# An antibody Fv against a Ktedonobacterales SH3 domain-containing protein

Target sequence: MNRPQADPRRTCHVTKDYQASSPDPISVEAYESFAVSEKRSAWEDNPAWIWVWCTDQRGKSGWMPKNIIHMDADTKVGMTSSAYNAIELTVTVGQKLTIEHEESGWYWCYDQLGNHGWVPISHVLILS

Starting Fv: VH: QVQLQQSGPRLVRPSQTLSLTCAISGDSVKKITAIWSWIRQSPSRGLEWLGRTLYIDKWVNKYAVSVESRITVNPDTSRNQFTLQLNSVTPEDTALYYCARIDKEDDKEGLFDYWGQGTLVTVSS VL: QSALTQPASVSGSPGQSITISCTGTSSDIGYGYYVHWYQQHPDKAPKVLLYEDSKRPSGVSSRFSGSKSGNTASLTISGLQAEDQADYHCQSYGSPDDYVFGGGTKLTVL

Folding the sequences together gives this model.
Amino acid sequence: MNRPQADPRRTCHVTKDYQASSPDPISVEAYESFAVSEKRSAWEDNPAWIWVWCTDQRGKSGWMPKNIIHMDADTKVGMTSSAYNAIELTVTVGQKLTIEHEESGWYWCYDQLGNHGWVPISHVLILS
Amino acid sequence: QVQLQQSGPRLVRPSQTLSLTCAISGDSVKKITAIWSWIRQSPSRGLEWLGRTLYIDKWVNKYAVSVESRITVNPDTSRNQFTLQLNSVTPEDTALYYCARIDKEDDKEGLFDYWGQGTLVTVSS
Amino acid sequence: QSALTQPASVSGSPGQSITISCTGTSSDIGYGYYVHWYQQHPDKAPKVLLYEDSKRPSGVSSRFSGSKSGNTASLTISGLQAEDQADYHCQSYGSPDDYVFGGGTKLTVL
């Protein structure tokens, strides 16, 4: 495998279309309080990839990775140490994306227009 | 079963304050996935959202721009209810007023699933 | 102002199909927000008819269907029945207010 010049970001191309499910889901700043519901989902039945249904102070909801939530078990109030946005990216087969990081079976990506969003790992193939 | 029961006066004089109460049974006003709203209906404007409250670690309110200078929505956890206060009313505030809930726990974003029975308020001299 | 546009009235005969439109802007329906539909019989509160553009709650007949394209959502009622005579309201999310309703449509079954 050839290793190009140092590039801190990997690229991928889309192998299966994905349509974003919500245009304006939960979006929180670092240490902003949000409500943590009882609703959980294991992405692709993987017990390490648990997502939690949460609601922000705008009343917007969405899936957040359990791994990043610091929750008070008594009050069900959650916080994250970094900003989090649940926005997904609508993508079509053959589209190229840049991967910023990975969480619980999904990539946080940006497209060539600079739009950011989550894309399932299963819908892309790493190029480099 | 969630029920929303409204109470308040039918007649209010211009420049006075309209106050309505929505009592909740089968749910808690402090439920962290719930959004509690006031909506009014008139023949000329149809349904019009006025404002809401929700609780996370504190009460967070938002009001429609058209009334935001005159409106307050107040939760009351001890009585399990929330109130509408609309100041300086005019005849244009004559409407059928509803309280309603959104429950964010299921994936039904922005859906008013339970409504009060409605309270017709007339603003007249 | 932030209201969604619906026809004031529509009518149809029993057994026919009718469609009620709900048109917004790029800041609400056209941004991609979900559209919900409520049915309201005389002297009753609105109740959920369709949610998230086209989904039916339990107990709502498959005669009711919904679609959305661009700035416009549509409610279609097939096989009209007398009990369908009611007011119909669409609703979405938008700016600057959180929730925006249509003006309502009175359906008359002839």

The target was an SH3 domain-containing protein from Ktedonobacterales, or possibly one domain of it. The site combined strand residues, including A35, W53, T55 and G59, with loop residues such as P23, D24, K39 and Q57. Binder residues carry H: or L: for the heavy or light chain, and target residues have no prefix. Numbering is sequential along each chain and follows no antibody scheme. All structures and outcomes here were computed, and none was measured in an experiment.

## The heavy-chain loops and the strands

The first mutant carried H:I32->V in CDR-H1, where the isoleucine rested against A35 and K76. Predicted affinity was essentially unchanged, and the starting design remained the running best. Valine, one carbon smaller, only grazed A35 and T75, which suggested that close packing here contributed little.

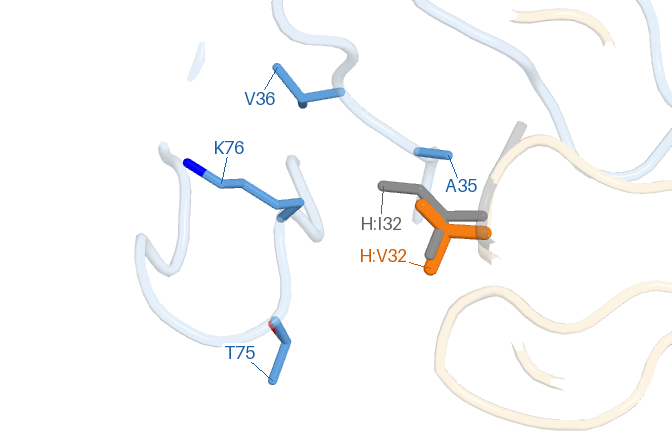
H:I32->V near A35, T75 and K76, with the old side chain gray, the new one orange and target residues blue. Only one of the repeated predictions is pictured each time, with dashes for its possible hydrogen bonds; only those that persist from model to model count as bonds in the text.

H:I35->Q came together with H:D57->F. H:I35 lay against G59, while H:D57 hydrogen-bonded to S33 and touched V77. Computed binding went down sharply. The mutant could not be placed reliably on the target, so its contacts were unknown. Making a nonpolar contact polar or replacing a hydrogen-bond acceptor with a bulky ring could each have been responsible.

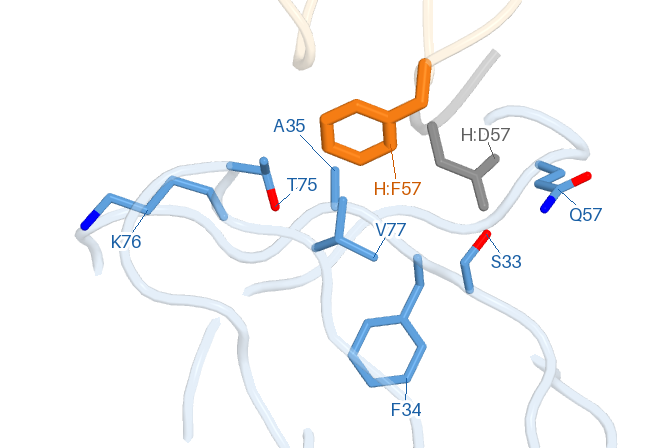
H:D57->F among target residues including S33, Q57 and V77.

In CDR-H3, H:K104->S replaced a lysine that packed against T55 and hydrogen-bonded to the G59 backbone, while its own backbone bonded to W53. The result was a large predicted loss. No dependable model of the complex emerged, but serine was probably too small to cover T55 or reach G59.

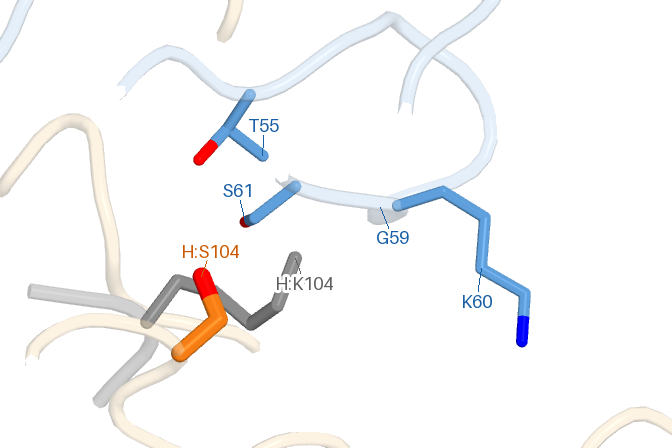
H:K104->S overlaid on the earlier design's pose, with T55, G59, K60 and S61.

## Heavy-chain contacts and the CDR-L1 edge

The next mutant paired H:I56->Y with L:G32->F. H:I56 nestled among S33, F34, A35, D56 and Q57, whereas L:G32 just brushed P23. This was a far poorer predicted binder, with no trustworthy placement. Both mutations added aromatic bulk, so crowding was plausible at either position, and losing glycine may also have strained CDR-L1.

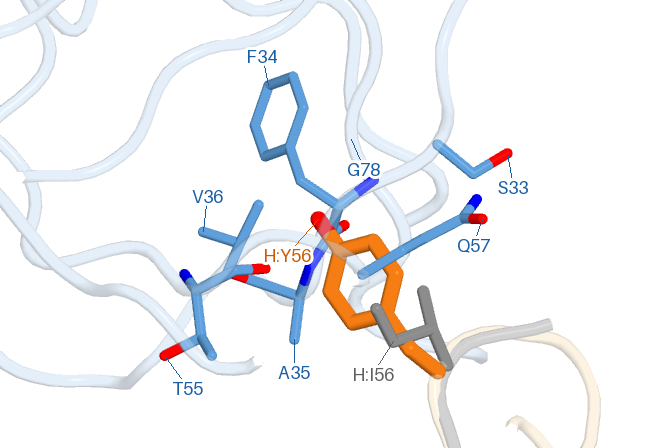
H:I56->Y overlaid on the earlier design's pose, near S33, F34, A35 and Q57.

H:E109->P was combined with L:Y33->F. The glutamate made only glancing contact with D24, K60 and S61, while the tyrosine lay against P23 and D24 and hydrogen-bonded to D24. Predicted affinity decreased steeply, and the binding geometry became uncertain. Phenylalanine lacks the hydroxyl for that bond, and proline restricts the backbone, so either mutation might have done the damage.

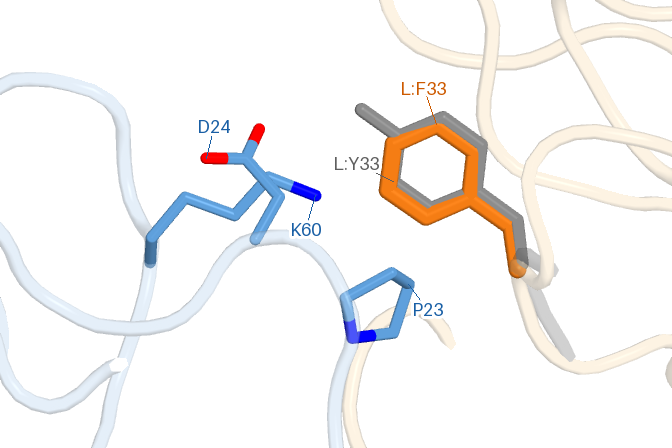
L:Y33->F overlaid on the earlier design's pose, with P23, D24 and K60.

Another pair was H:D107->M and L:Y34->T. The aspartate formed a salt bridge with K39 and touched W53, and the tyrosine hydrogen-bonded to the S21 backbone. Computed binding went up, and both mutations entered the running best.

H:M107 packed against K39, W53 and W63, L:T34 had no lasting contact, and H:I56 picked up V77. A flexible, nonpolar methionine plausibly suited two tryptophan rings and the hydrocarbon stem of a lysine. Salt bridges often yield little net benefit because both charges must shed water. Neither mutation was tested alone, however, so the credit belonged to the pair.

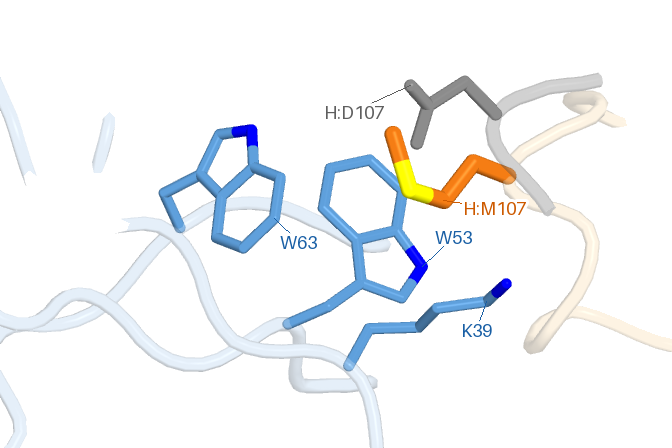
H:D107->M beside K39, W53 and W63.

## CDR-H3 and CDR-H2 around T55 and Q57

On this background, H:K104->T replaced the lysine that contacted W53, T55 and G59. The predicted effect was positive, and the mutation was carried forward. Threonine kept the backbone bond to W53 and the packing against T55, and it exchanged the bond to G59 for one to T55. Elsewhere, L:Y31 gained a hydrogen bond to the P23 backbone, and H:E105 came close to the similarly charged E38.

Serine also has a hydroxyl, yet it had fared badly. A likely distinction was that threonine's methyl group, like lysine's stem, offered nonpolar surface to T55, although serine had been tried on a different background.

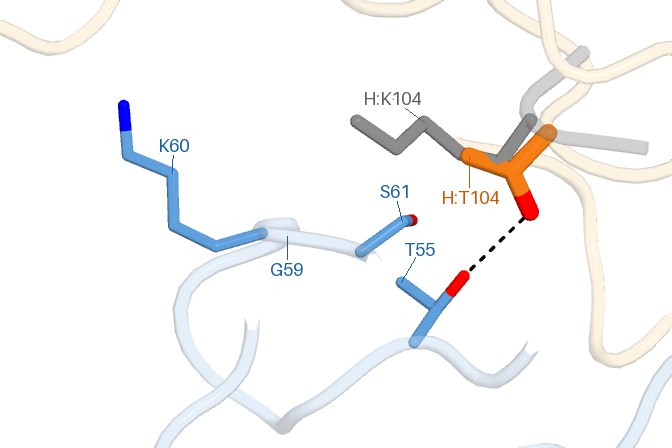
H:K104->T beside T55, G59, K60 and S61.

H:V60->P and H:E105->M together changed a valine resting on Q57 and the glutamate near E38. A large predicted loss followed, leaving no reliable structure to inspect. Any relief of charge repulsion was apparently outweighed, perhaps because proline distorted CDR-H2 or because the glutamate had a useful role.

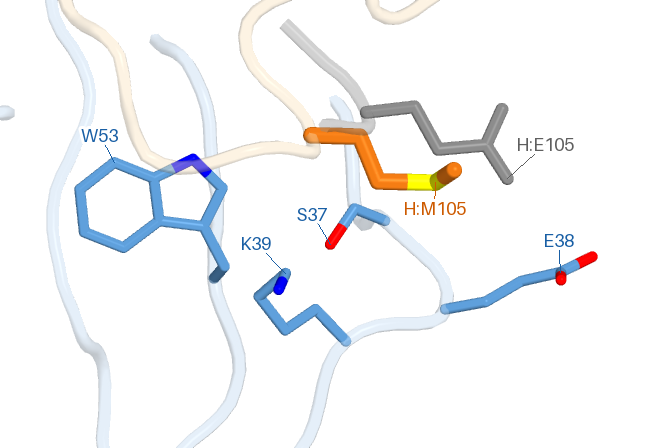
H:E105->M with S37, E38, K39 and W53.

H:L54->F enlarged a CDR-H2 residue that lightly touched Q57 and G59. Computed binding fell a long way, and the Fv had no well-defined position on the target. Light contact need not mean spare room, and the rigid ring may have crowded the target or its own loop.

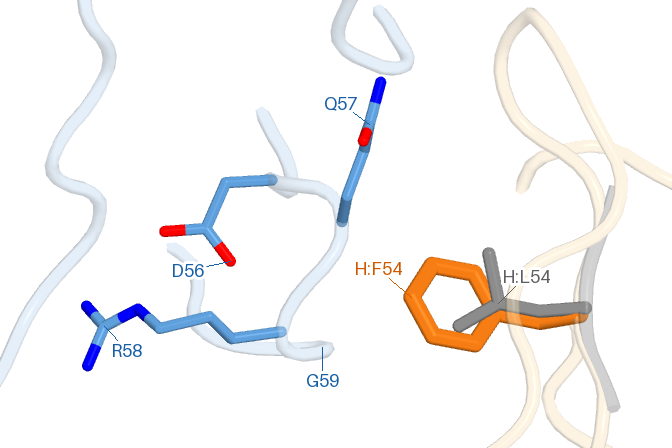
H:L54->F overlaid on the earlier design's pose, with D56, Q57, R58 and G59.

## The flanks at P23 and A35

L:Y31->W replaced the tyrosine that lay against P23 and hydrogen-bonded to its backbone. The predicted effect was strongly negative. Tryptophan held no consistent contact with the target. Aromatic rings often pack well on proline, but the larger indole probably could not fit as tyrosine had.

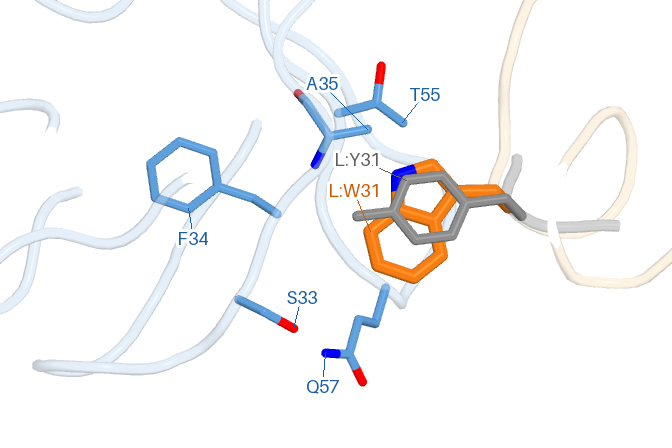
L:Y31->W, with the old binder overlaid on the new pose and S33, F34, A35, T55 and Q57 drawn.

H:I32->V then returned alongside H:R52->Q. The isoleucine touched A35 and K76, and the arginine hydrogen-bonded to the Q57 backbone. Predicted affinity held about level, so neither mutation was kept. H:V32 still packed against A35, while H:Q52 only skimmed R58. H:E105 traded its charge repulsion with E38 for a hydrogen bond to that residue's backbone, and L:Y31 lost its bond to P23. These changes may have been minor or may have offset one another.

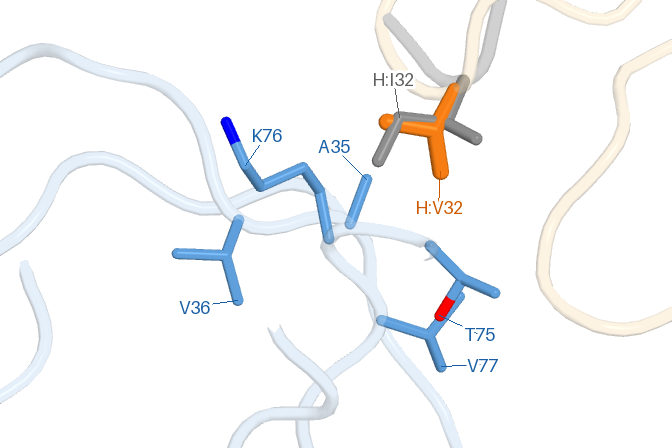
H:I32->V with A35, V36, T75, K76 and V77.

H:I56->Y was next made alone, at an isoleucine now surrounded by S33, F34, Q57 and V77. The mutant was a much poorer predicted binder and gave no credible bound arrangement. Tyrosine was therefore harmful even without L:G32->F, probably because this snug patch fitted a compact aliphatic group better than a long, flat ring.

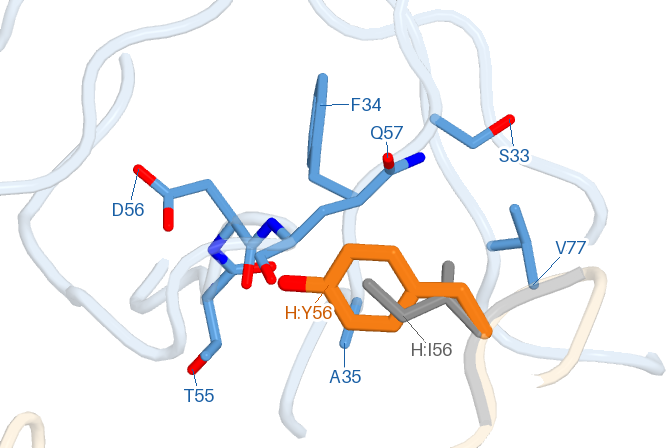
H:I56->Y overlaid on the earlier design's pose, near S33, F34, Q57 and V77.

## CDR-H3 beside E38 and W53

H:E105->T removed the negative charge next to E38, with no accompanying mutation. Predicted affinity decreased greatly, and the complex could not be modelled with confidence. The earlier contacts did not explain this, since removing a repulsion would be expected to help. Both mutants lacking this glutamate fared badly, so it may have supported the loop's shape or bonded to the E38 backbone, as it had in the H:I32->V, H:R52->Q mutant.

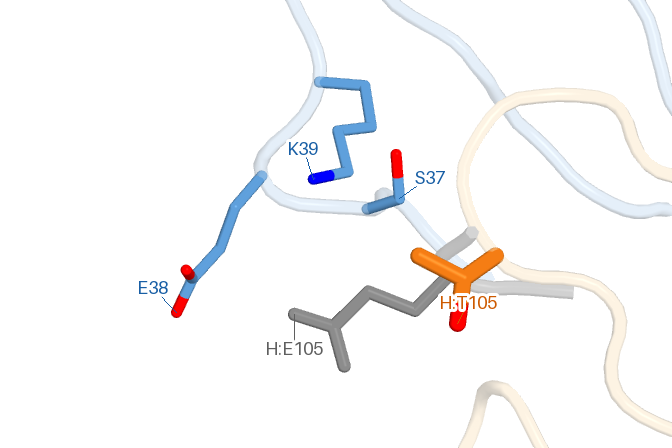
H:E105->T overlaid on the earlier design's pose, with S37, E38 and K39.

H:E109->T changed another CDR-H3 glutamate, which by then rested against S61. This brought a predicted gain and became the running best. Threonine packed against W53 instead, H:I35 regained G59, and H:I56 regained A35 and D56. The repulsion between H:E105 and E38 disappeared, as did the bond from L:Y31 to P23. A short, uncharged side chain may have let the heavy chain settle more closely, without the backbone restriction of the proline tried earlier.

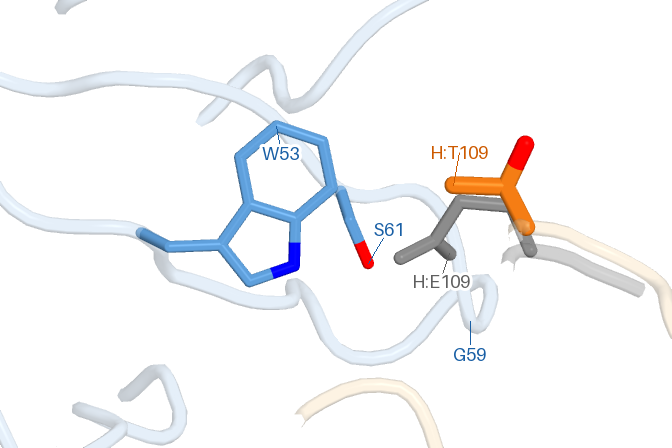
H:E109->T beside W53, G59 and S61.

## The whole interface

The best design overall: VH: QVQLQQSGPRLVRPSQTLSLTCAISGDSVKKITAIWSWIRQSPSRGLEWLGRTLYIDKWVNKYAVSVESRITVNPDTSRNQFTLQLNSVTPEDTALYYCARIDTEDMKTGLFDYWGQGTLVTVSS VL: QSALTQPASVSGSPGQSITISCTGTSSDIGYGYTVHWYQQHPDKAPKVLLYEDSKRPSGVSSRFSGSKSGNTASLTISGLQAEDQADYHCQSYGSPDDYVFGGGTKLTVL

It carried H:K104->T, H:D107->M, H:E109->T and L:Y34->T. It was a far better predicted binder than the start, and its interface was modelled with confidence.

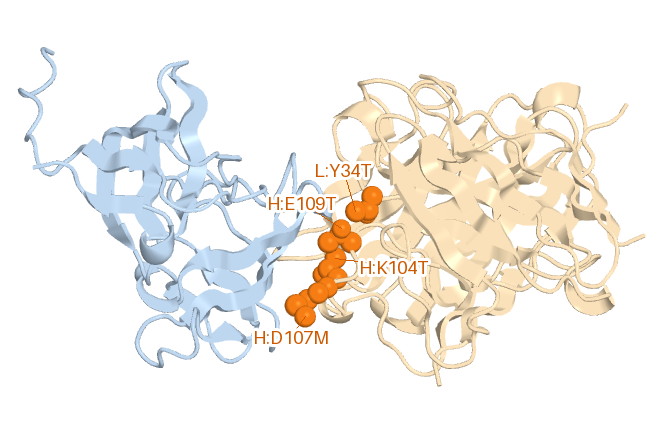
The final complex, with the target pale blue, the binder pale orange and side chains that differ from the start as orange spheres.

In CDR-H3, the predictions favored uncharged side chains with some nonpolar surface around W53. These were threonine at H:104 to pack against and hydrogen-bond to T55, threonine at H:109 against W53, and methionine at H:107 across K39, W53 and W63, the last tested only with L:Y34->T. They also favored keeping glutamate at H:105, which in the final model lay along S37, E38 and K39 and bonded to the E38 backbone.

On the flanks, the preferred designs kept a compact isoleucine at H:56 against the F34 and A35 patch, aspartate at H:57 bonding to S33, and tyrosines at L:31 and L:33 over P23, with L:Y33 bonding to D24 and K60. The evidence for H:57 and L:33 came only from paired mutations. H:32 tolerated valine, alone or with glutamine at H:52.

The predictions argued against bigger, aromatic replacements at H:54, H:56 and L:31, serine at H:104 and threonine at H:105. Less certainly, because they came in pairs, they also argued against proline at H:60 or H:109, glutamine at H:35, methionine at H:105 and phenylalanine at L:32.